# Substitutions in a minibinder against a Myxococcota blue copper protein

The target was a blue (type 1) copper domain-containing protein from Myxococcota.

Target sequence: MRLPLALSVLLATTACGGDDGGGTAVDAPSSTVARVQCGGATIAGTVTAPGFAFTPMATTISVGQVVQFMMPATHNAISDEGLFTADFNATVCYRFDAARTYPFHCGPHGFTGTIVVQ

Starting binder sequence: SALRYIERNLRDDPFMLAEFLDMHDHLRQLLRAGQREEAEEYVRNDREAMRGFAPRHIRIFEEFVRRVFQ

Co-folded model of the target and the binder:
Amino acid sequence: MRLPLALSVLLATTACGGDDGGGTAVDAPSSTVARVQCGGATIAGTVTAPGFAFTPMATTISVGQVVQFMMPATHNAISDEGLFTADFNATVCYRFDAARTYPFHCGPHGFTGTIVVQ
Amino acid sequence: SALRYIERNLRDDPFMLAEFLDMHDHLRQLLRAGQREEAEEYVRNDREAMRGFAPRHIRIFEEFVRRVFQ
Repeated sequence: MRLPLALSVLLATTACGGDDGGGTAVDAPSSTVARVQCGGATIAGTVTAPGFAFTPMATTISVGQVVQFMMPATHNAISDEGLFTADFNATVCYRFDAARTYPFHCGPHGFTGTIVVQ
Repeated sequence: SALRYIERNLRDDPFMLAEFLDMHDHLRQLLRAGQREEAEEYVRNDREAMRGFAPRHIRIFEEFVRRVFQ
């Protein structure tokens, strides 16, 4: 490889992410669902999982709004389509940029919920 | 009371007791806020999720619910 290209330390494509998805596209957020920091976000809905059910079972928001998932130690939330996750004992936030319904479930227990974007 | 009932009947199953205690706290919050329809929907969702649980746990759930809504 010529020196100029080597110096394209752009190598660089590795530097594309200042986020934790940084050096590769493997962890890039979907163009329709984006992980966001909960601090500083306006939360349009909050999903919890007391007992054996998501609360609320369906969360209705507008396009571009943010949902906060607050999961207990015993349950997670897994997008049926692989678009988002909220791990056990985690609080995470996602912005939903397309008008559609996003189904999700608890991995160990199978109970379901939806984010309804309209 | 519903709380003493589940503590008495689930003391041999700490995992299940912890889930029922969480369920109790949530139902109490909803009912205290006057959100009876939401509490009833929550119970239906839990009942559905518990299909296939041991019959003993289903019986405890139904009696627990009866006591909560007393």

All structures and binding outcomes described here were predicted computationally, and none was measured.

## E19Y

E19Y replaced a glutamate in binder helix 2 with tyrosine. The starting design, which served as the running best, could not be placed reliably on the target, so the contacts of E19 were unknown. With E19Y applied, predicted binding was reduced. The variant's placement was also uncertain, leaving no structural explanation.

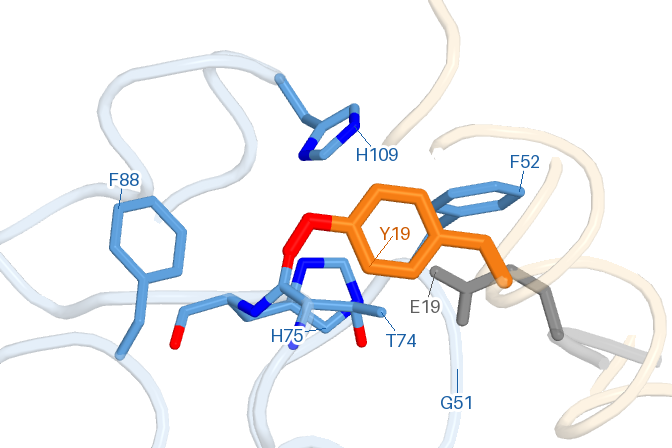
E19Y near target G51, F52, T74 and H75, with the old side chain in gray, the new one in orange and target residues in blue. Only one of the repeated predictions is pictured each time, with dashes for its possible hydrogen bonds; a bond that most other predictions lack is treated as absent in the text.

## A49I

A49I put a bulkier, branched side chain in binder helix 3, where the alanine had no known partners. For this variant, the computed strength of binding shrank. The binder still lacked a dependable orientation, so a clash could not be established.

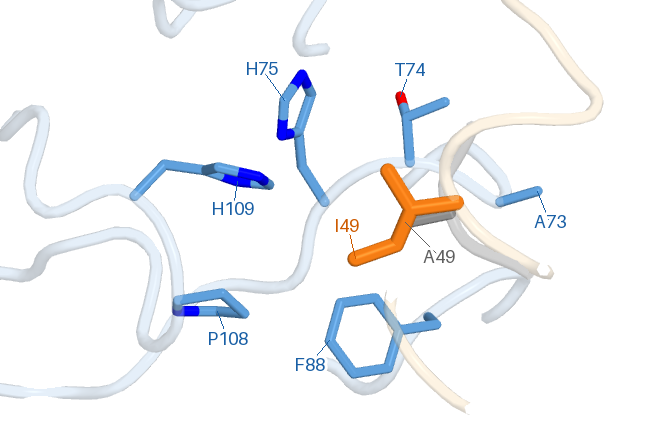
A49I near target T74, H75 and H109, with the old binder overlaid on the new pose.

## D46Y

D46Y exchanged an aspartate in binder helix 3, its contacts undefined, for a large aromatic residue. Predicted binding went down against the running best. The tyrosine brought no recognizable docking arrangement, and the cause remained open.

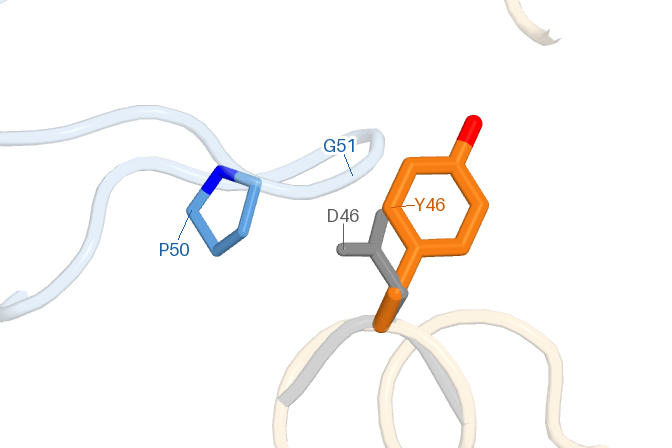
D46Y near target P50 and G51, with the old binder overlaid on the new pose.

## M23L

M23L swapped a flexible methionine in binder helix 2, also without assigned contacts, for leucine. Owing to this substitution, the modelled complex weakened. Both residues are hydrophobic, so shape may have mattered, but the pose was too uncertain to tell.

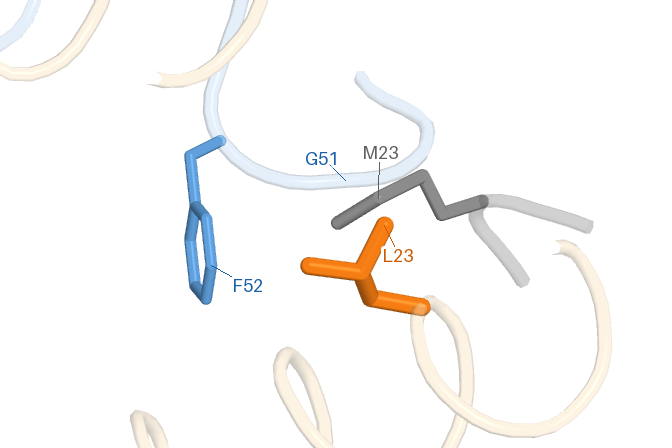
M23L near target G51 and F52.

## A49E+F53L

A49E+F53L added an acid to binder helix 3 and removed an aromatic ring from the following loop. Neither original residue had established partners. With both applied, binding was predicted to fall. The interface stayed unresolved, and neither substitution could be singled out.

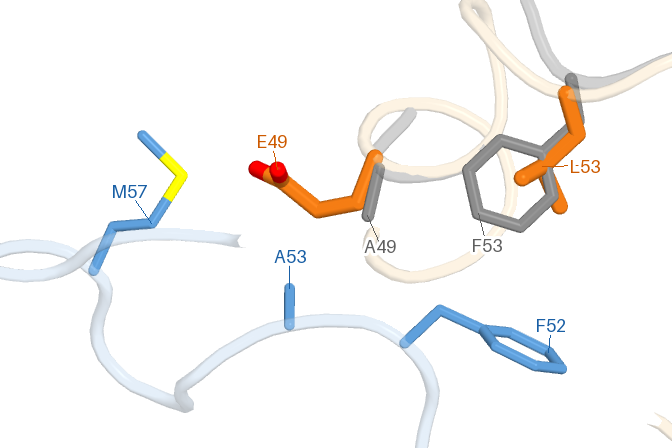
A49E+F53L near target F52, A53 and M57, with the old binder overlaid on the new pose.

## E19A+H26R

E19A+H26R removed an acid and added a base in binder helix 2, at positions whose contacts were unknown. The expected strength of binding declined. Without a trustworthy pose, the effects of the shorter side chain and the more positive charge could not be separated.

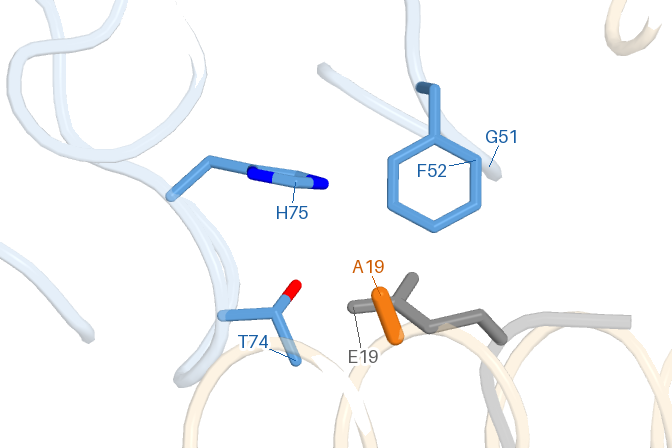
E19A near target G51, F52, T74 and H75.

## H26N

H26N replaced the same binder histidine, still without defined partners, with a smaller amide. Computed binding fell below that of the running best. The placement remained doubtful and offered no reason.

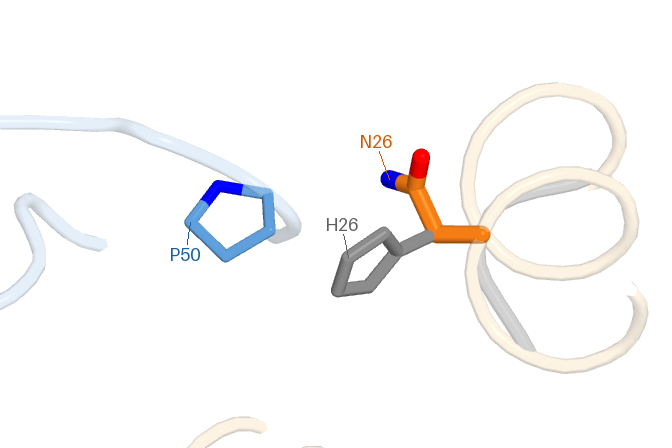
H26N near target P50, with the old binder overlaid on the new pose.

## A54D

A54D placed an aspartate in the binder loop after helix 3, where the alanine's contacts were undetermined. The modelled complex strengthened, and the variant became the running best. D54 made no consistent contact with the target, so the benefit was probably indirect, perhaps through the loop's conformation or the binder's charge.

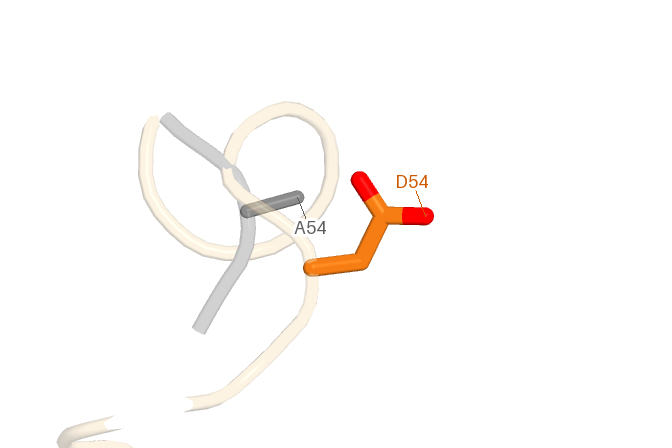
A54D, with no target residue close enough to be drawn.

## D46N

D46N converted an acid in binder helix 3 to its amide. In the running best, D46 lay against target F52 and hydrogen-bonded to its backbone. With D46N applied, predicted binding was greatly enhanced, and the substitution was carried forward.

N46 kept the same contacts, which pointed to chemistry as the cause. A neutral amide is easier to bury beside an aromatic ring than a carboxylate, and it can donate as well as accept hydrogen bonds. Tyrosine had also removed the charge, in the starting design, but may have been too large for this role.

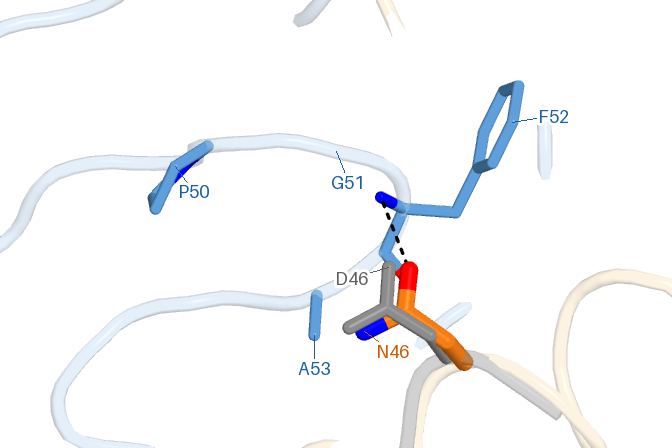
D46N near target P50, G51, F52 and A53.

## E19L+Y42H

E19L+Y42H altered binder helices 2 and 3. E19 had rested against target F52 and T74 and hydrogen-bonded to T74 and H75. Y42 had touched target P50 and A53 and hydrogen-bonded to the P50 backbone. For this variant, the predicted strength of binding shrank sharply.

L19 touched target F52, T74 and H75 without hydrogen bonding, while H42 kept the P50 interactions but lost A53. Binder N45 gained contact with target M57, and binder D22 and H26 lost target P50 and T55, respectively. The missing hydrogen bonds were a plausible cause, although this variant did not isolate them.

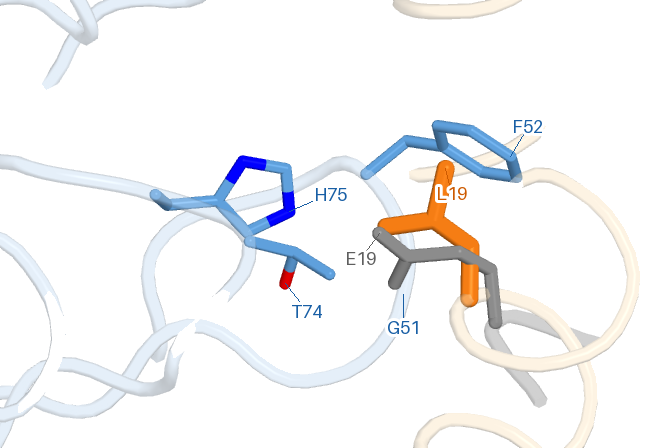
E19L near target G51, F52, T74 and H75.

## A49S+F53Y

A49S+F53Y added a hydroxyl to each of two binder residues. A49 had sat against target F52 and F111, and binder F53 against target F52. Predicted binding went down against the running best.

Both new residues kept those contacts, and S49 added a hydrogen bond to the target F52 backbone. The cost of burying polar groups beside aromatic rings may have outweighed that bond, but neither substitution was tested alone.

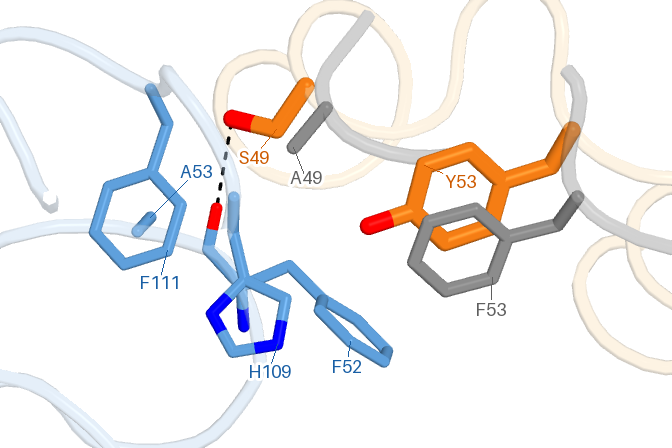
A49S+F53Y near target F52, A53, H109 and F111.

## N45Y

N45Y enlarged a residue in binder helix 3 that had only grazed target F52, A53 and M57. The modelled complex remained about as strong as before, and the substitution was not kept. Y45 settled against target M57, suggesting that extra contact at this edge of the site was tolerated but added little.

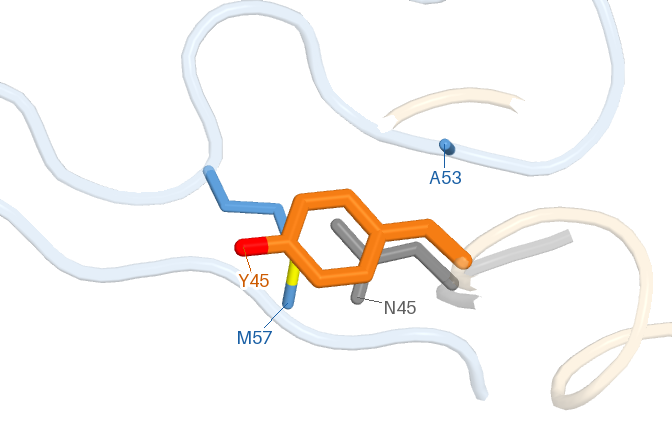
N45Y near target A53 and M57.

## E19P+E41L

E19P+E41L removed two binder glutamates. E19 had contacted target F52 and hydrogen-bonded to T74 and H75, whereas E41, in helix 3, had only brushed target M57. With both substitutions applied, predicted binding was greatly reduced.

P19 touched target G51, F52, T74 and H75 without hydrogen bonds, and L41 had no stable partner. Binder F20 and N45 gained target F52 and M57, while binder H26 and Y42 lost target T55 and A53. Proline may have distorted helix 2 as well as removing the polar anchor, although a contribution from E41L could not be excluded.

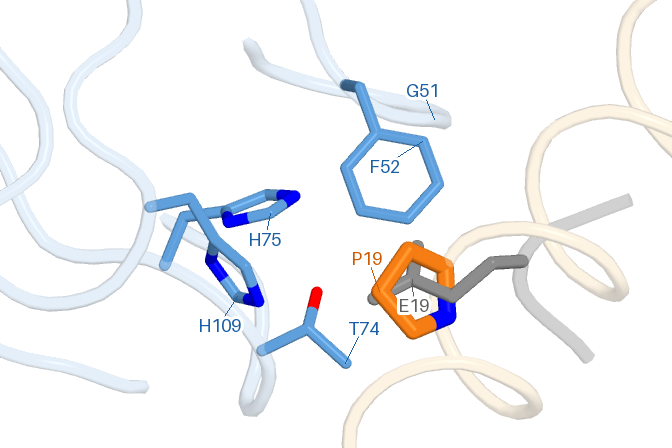
E19P near target G51, F52, T74 and H75.

## E19L

E19L, now alone, replaced the binder glutamate bonded to target T74 and H75 with leucine. The computed strength of binding dropped steeply. L19 lay against target F52, T74 and H75, and binder N45 gained target M57, but the hydrogen bonds were gone. Hydrophobic contact apparently could not replace them, and E19L could account for a large loss without Y42H.

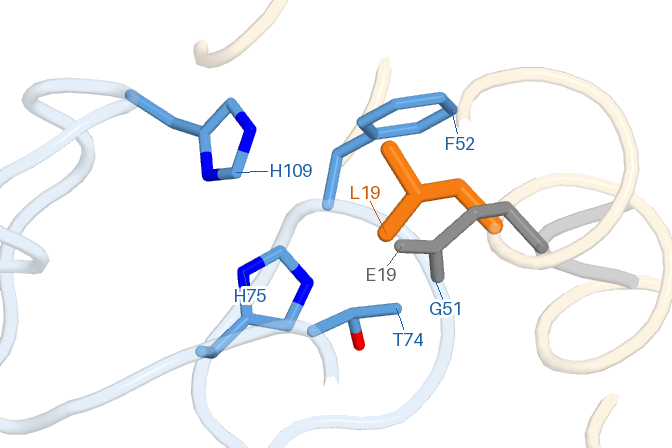
E19L near target G51, F52, T74 and H75.

## F15E+A18Q

F15E+A18Q made two positions in binder helix 2 polar. Neither original residue had lasting contact with the target. Predicted binding went up against the running best, and both substitutions were carried forward.

E15 and Q18 also made no regular contact, so the interface did not explain the gain. A more polar helix surface may have helped, but credit could not be assigned to either residue.

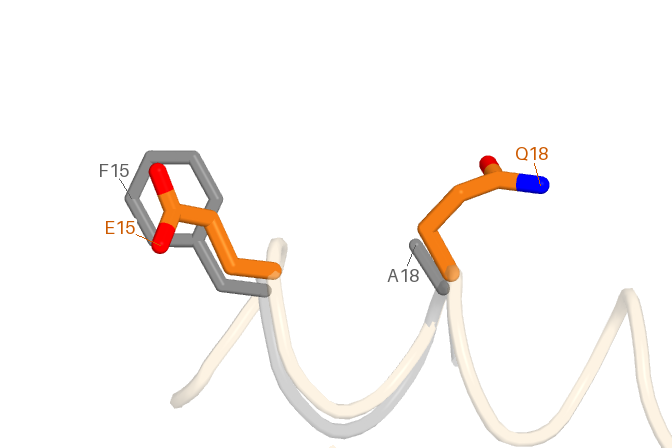
F15E+A18Q, with no target residue close enough to be drawn.

## A49D

A49D introduced a charge where the binder alanine had nestled against target F52 and F111. Owing to this substitution, the modelled complex weakened greatly.

D49 touched the same rings without forming a hydrogen bond, and binder Y42 lost target A53. Burying an unpaired carboxylate was the likely penalty. Together with the earlier isoleucine, glutamate and serine variants, this suggested a position with little tolerance for bulk or polarity.

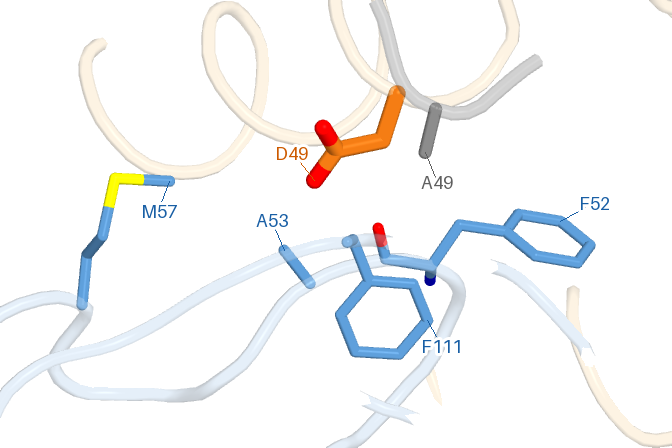
A49D near target F52, A53, M57 and F111.

## E19M

E19M put a long, flexible, nonpolar side chain in place of the binder glutamate that touched target F52 and bonded to T74 and H75. Binding was predicted to be much reduced. M19 still reached target F52 and T74 but lost H75 and the hydrogen bonds. As with leucine, filling the space seemed insufficient without a hydrogen-bonding group.

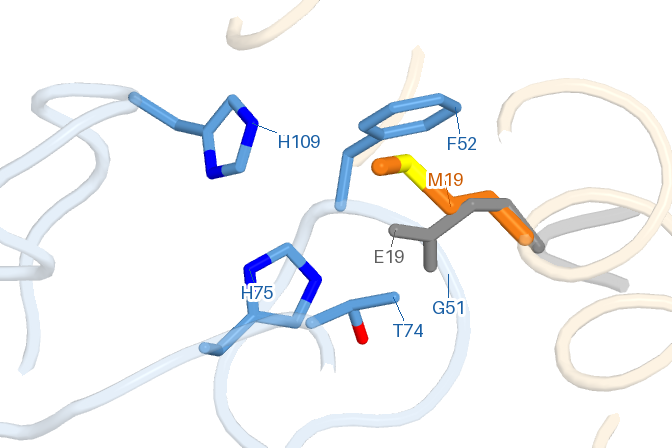
E19M near target G51, F52, T74 and H75.

## A49G

A49G removed the binder methyl group that lay against target F52 and F111. The predicted strength of binding persisted at about the same level, and alanine was retained.

G49 only skimmed target F52, H109 and F111, so smallness apparently mattered more than the methyl contact. Binder Y42 again lost target A53, making that loss an unlikely explanation for the A49D result.

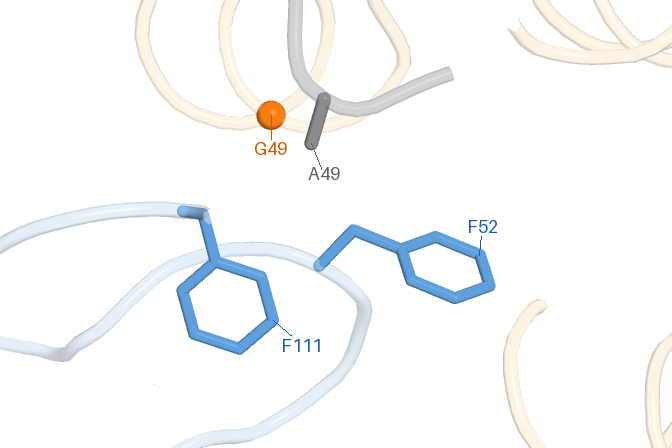
A49G near target F52 and F111.

## The best design

The best design carried F15E+A18Q+D46N+A54D. Its predicted binding was far stronger than that of the starting design, and its interface was modelled with confidence.

Final binder sequence: SALRYIERNLRDDPEMLQEFLDMHDHLRQLLRAGQREEAEEYVRNNREAMRGFDPRHIRIFEEFVRRVFQ

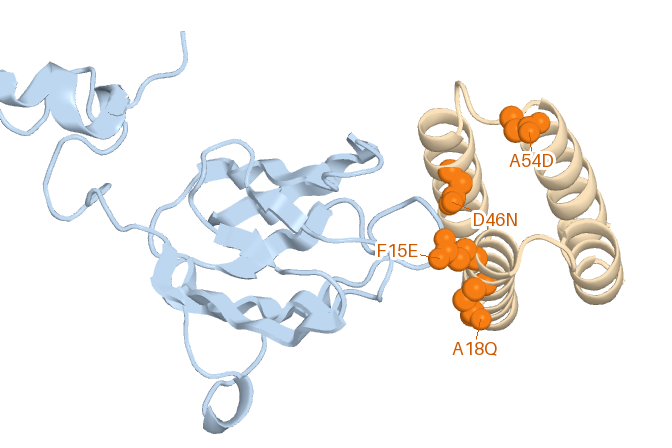
The final complex, with the target in pale blue, the binder in pale orange and side chains that differ from the start as orange spheres.

## What the predictions favored

The modelled interface centered on target F52, enclosed by binder M16, E19, M23, N46, A49, M50 and F53. Binder M23 also touched target G51. Binder D22, H26 and Y42 covered target P50, with H26 reaching T55 and Y42 reaching A53 and bonding to the P50 backbone. These contacts suggested a largely hydrophobic cradle with well-placed hydrogen bonds, although most of its residues were not varied alone in a reliable pose.

The predictions most clearly favored glutamate at binder position 19, to hydrogen-bond with target T74 and H75, and neutral asparagine at position 46, to bond with the target F52 backbone. Binder position 49 suited a very small, uncharged residue, alanine or glycine, beside target F52 and F111. Aspartate at binder position 54 and the polar pair at 15 and 18 were favored without direct contact, while a larger residue at 45 brought no clear gain.

The main features to avoid were a nonpolar residue at binder position 19 and a negative charge against target F52 at binder position 46 or 49.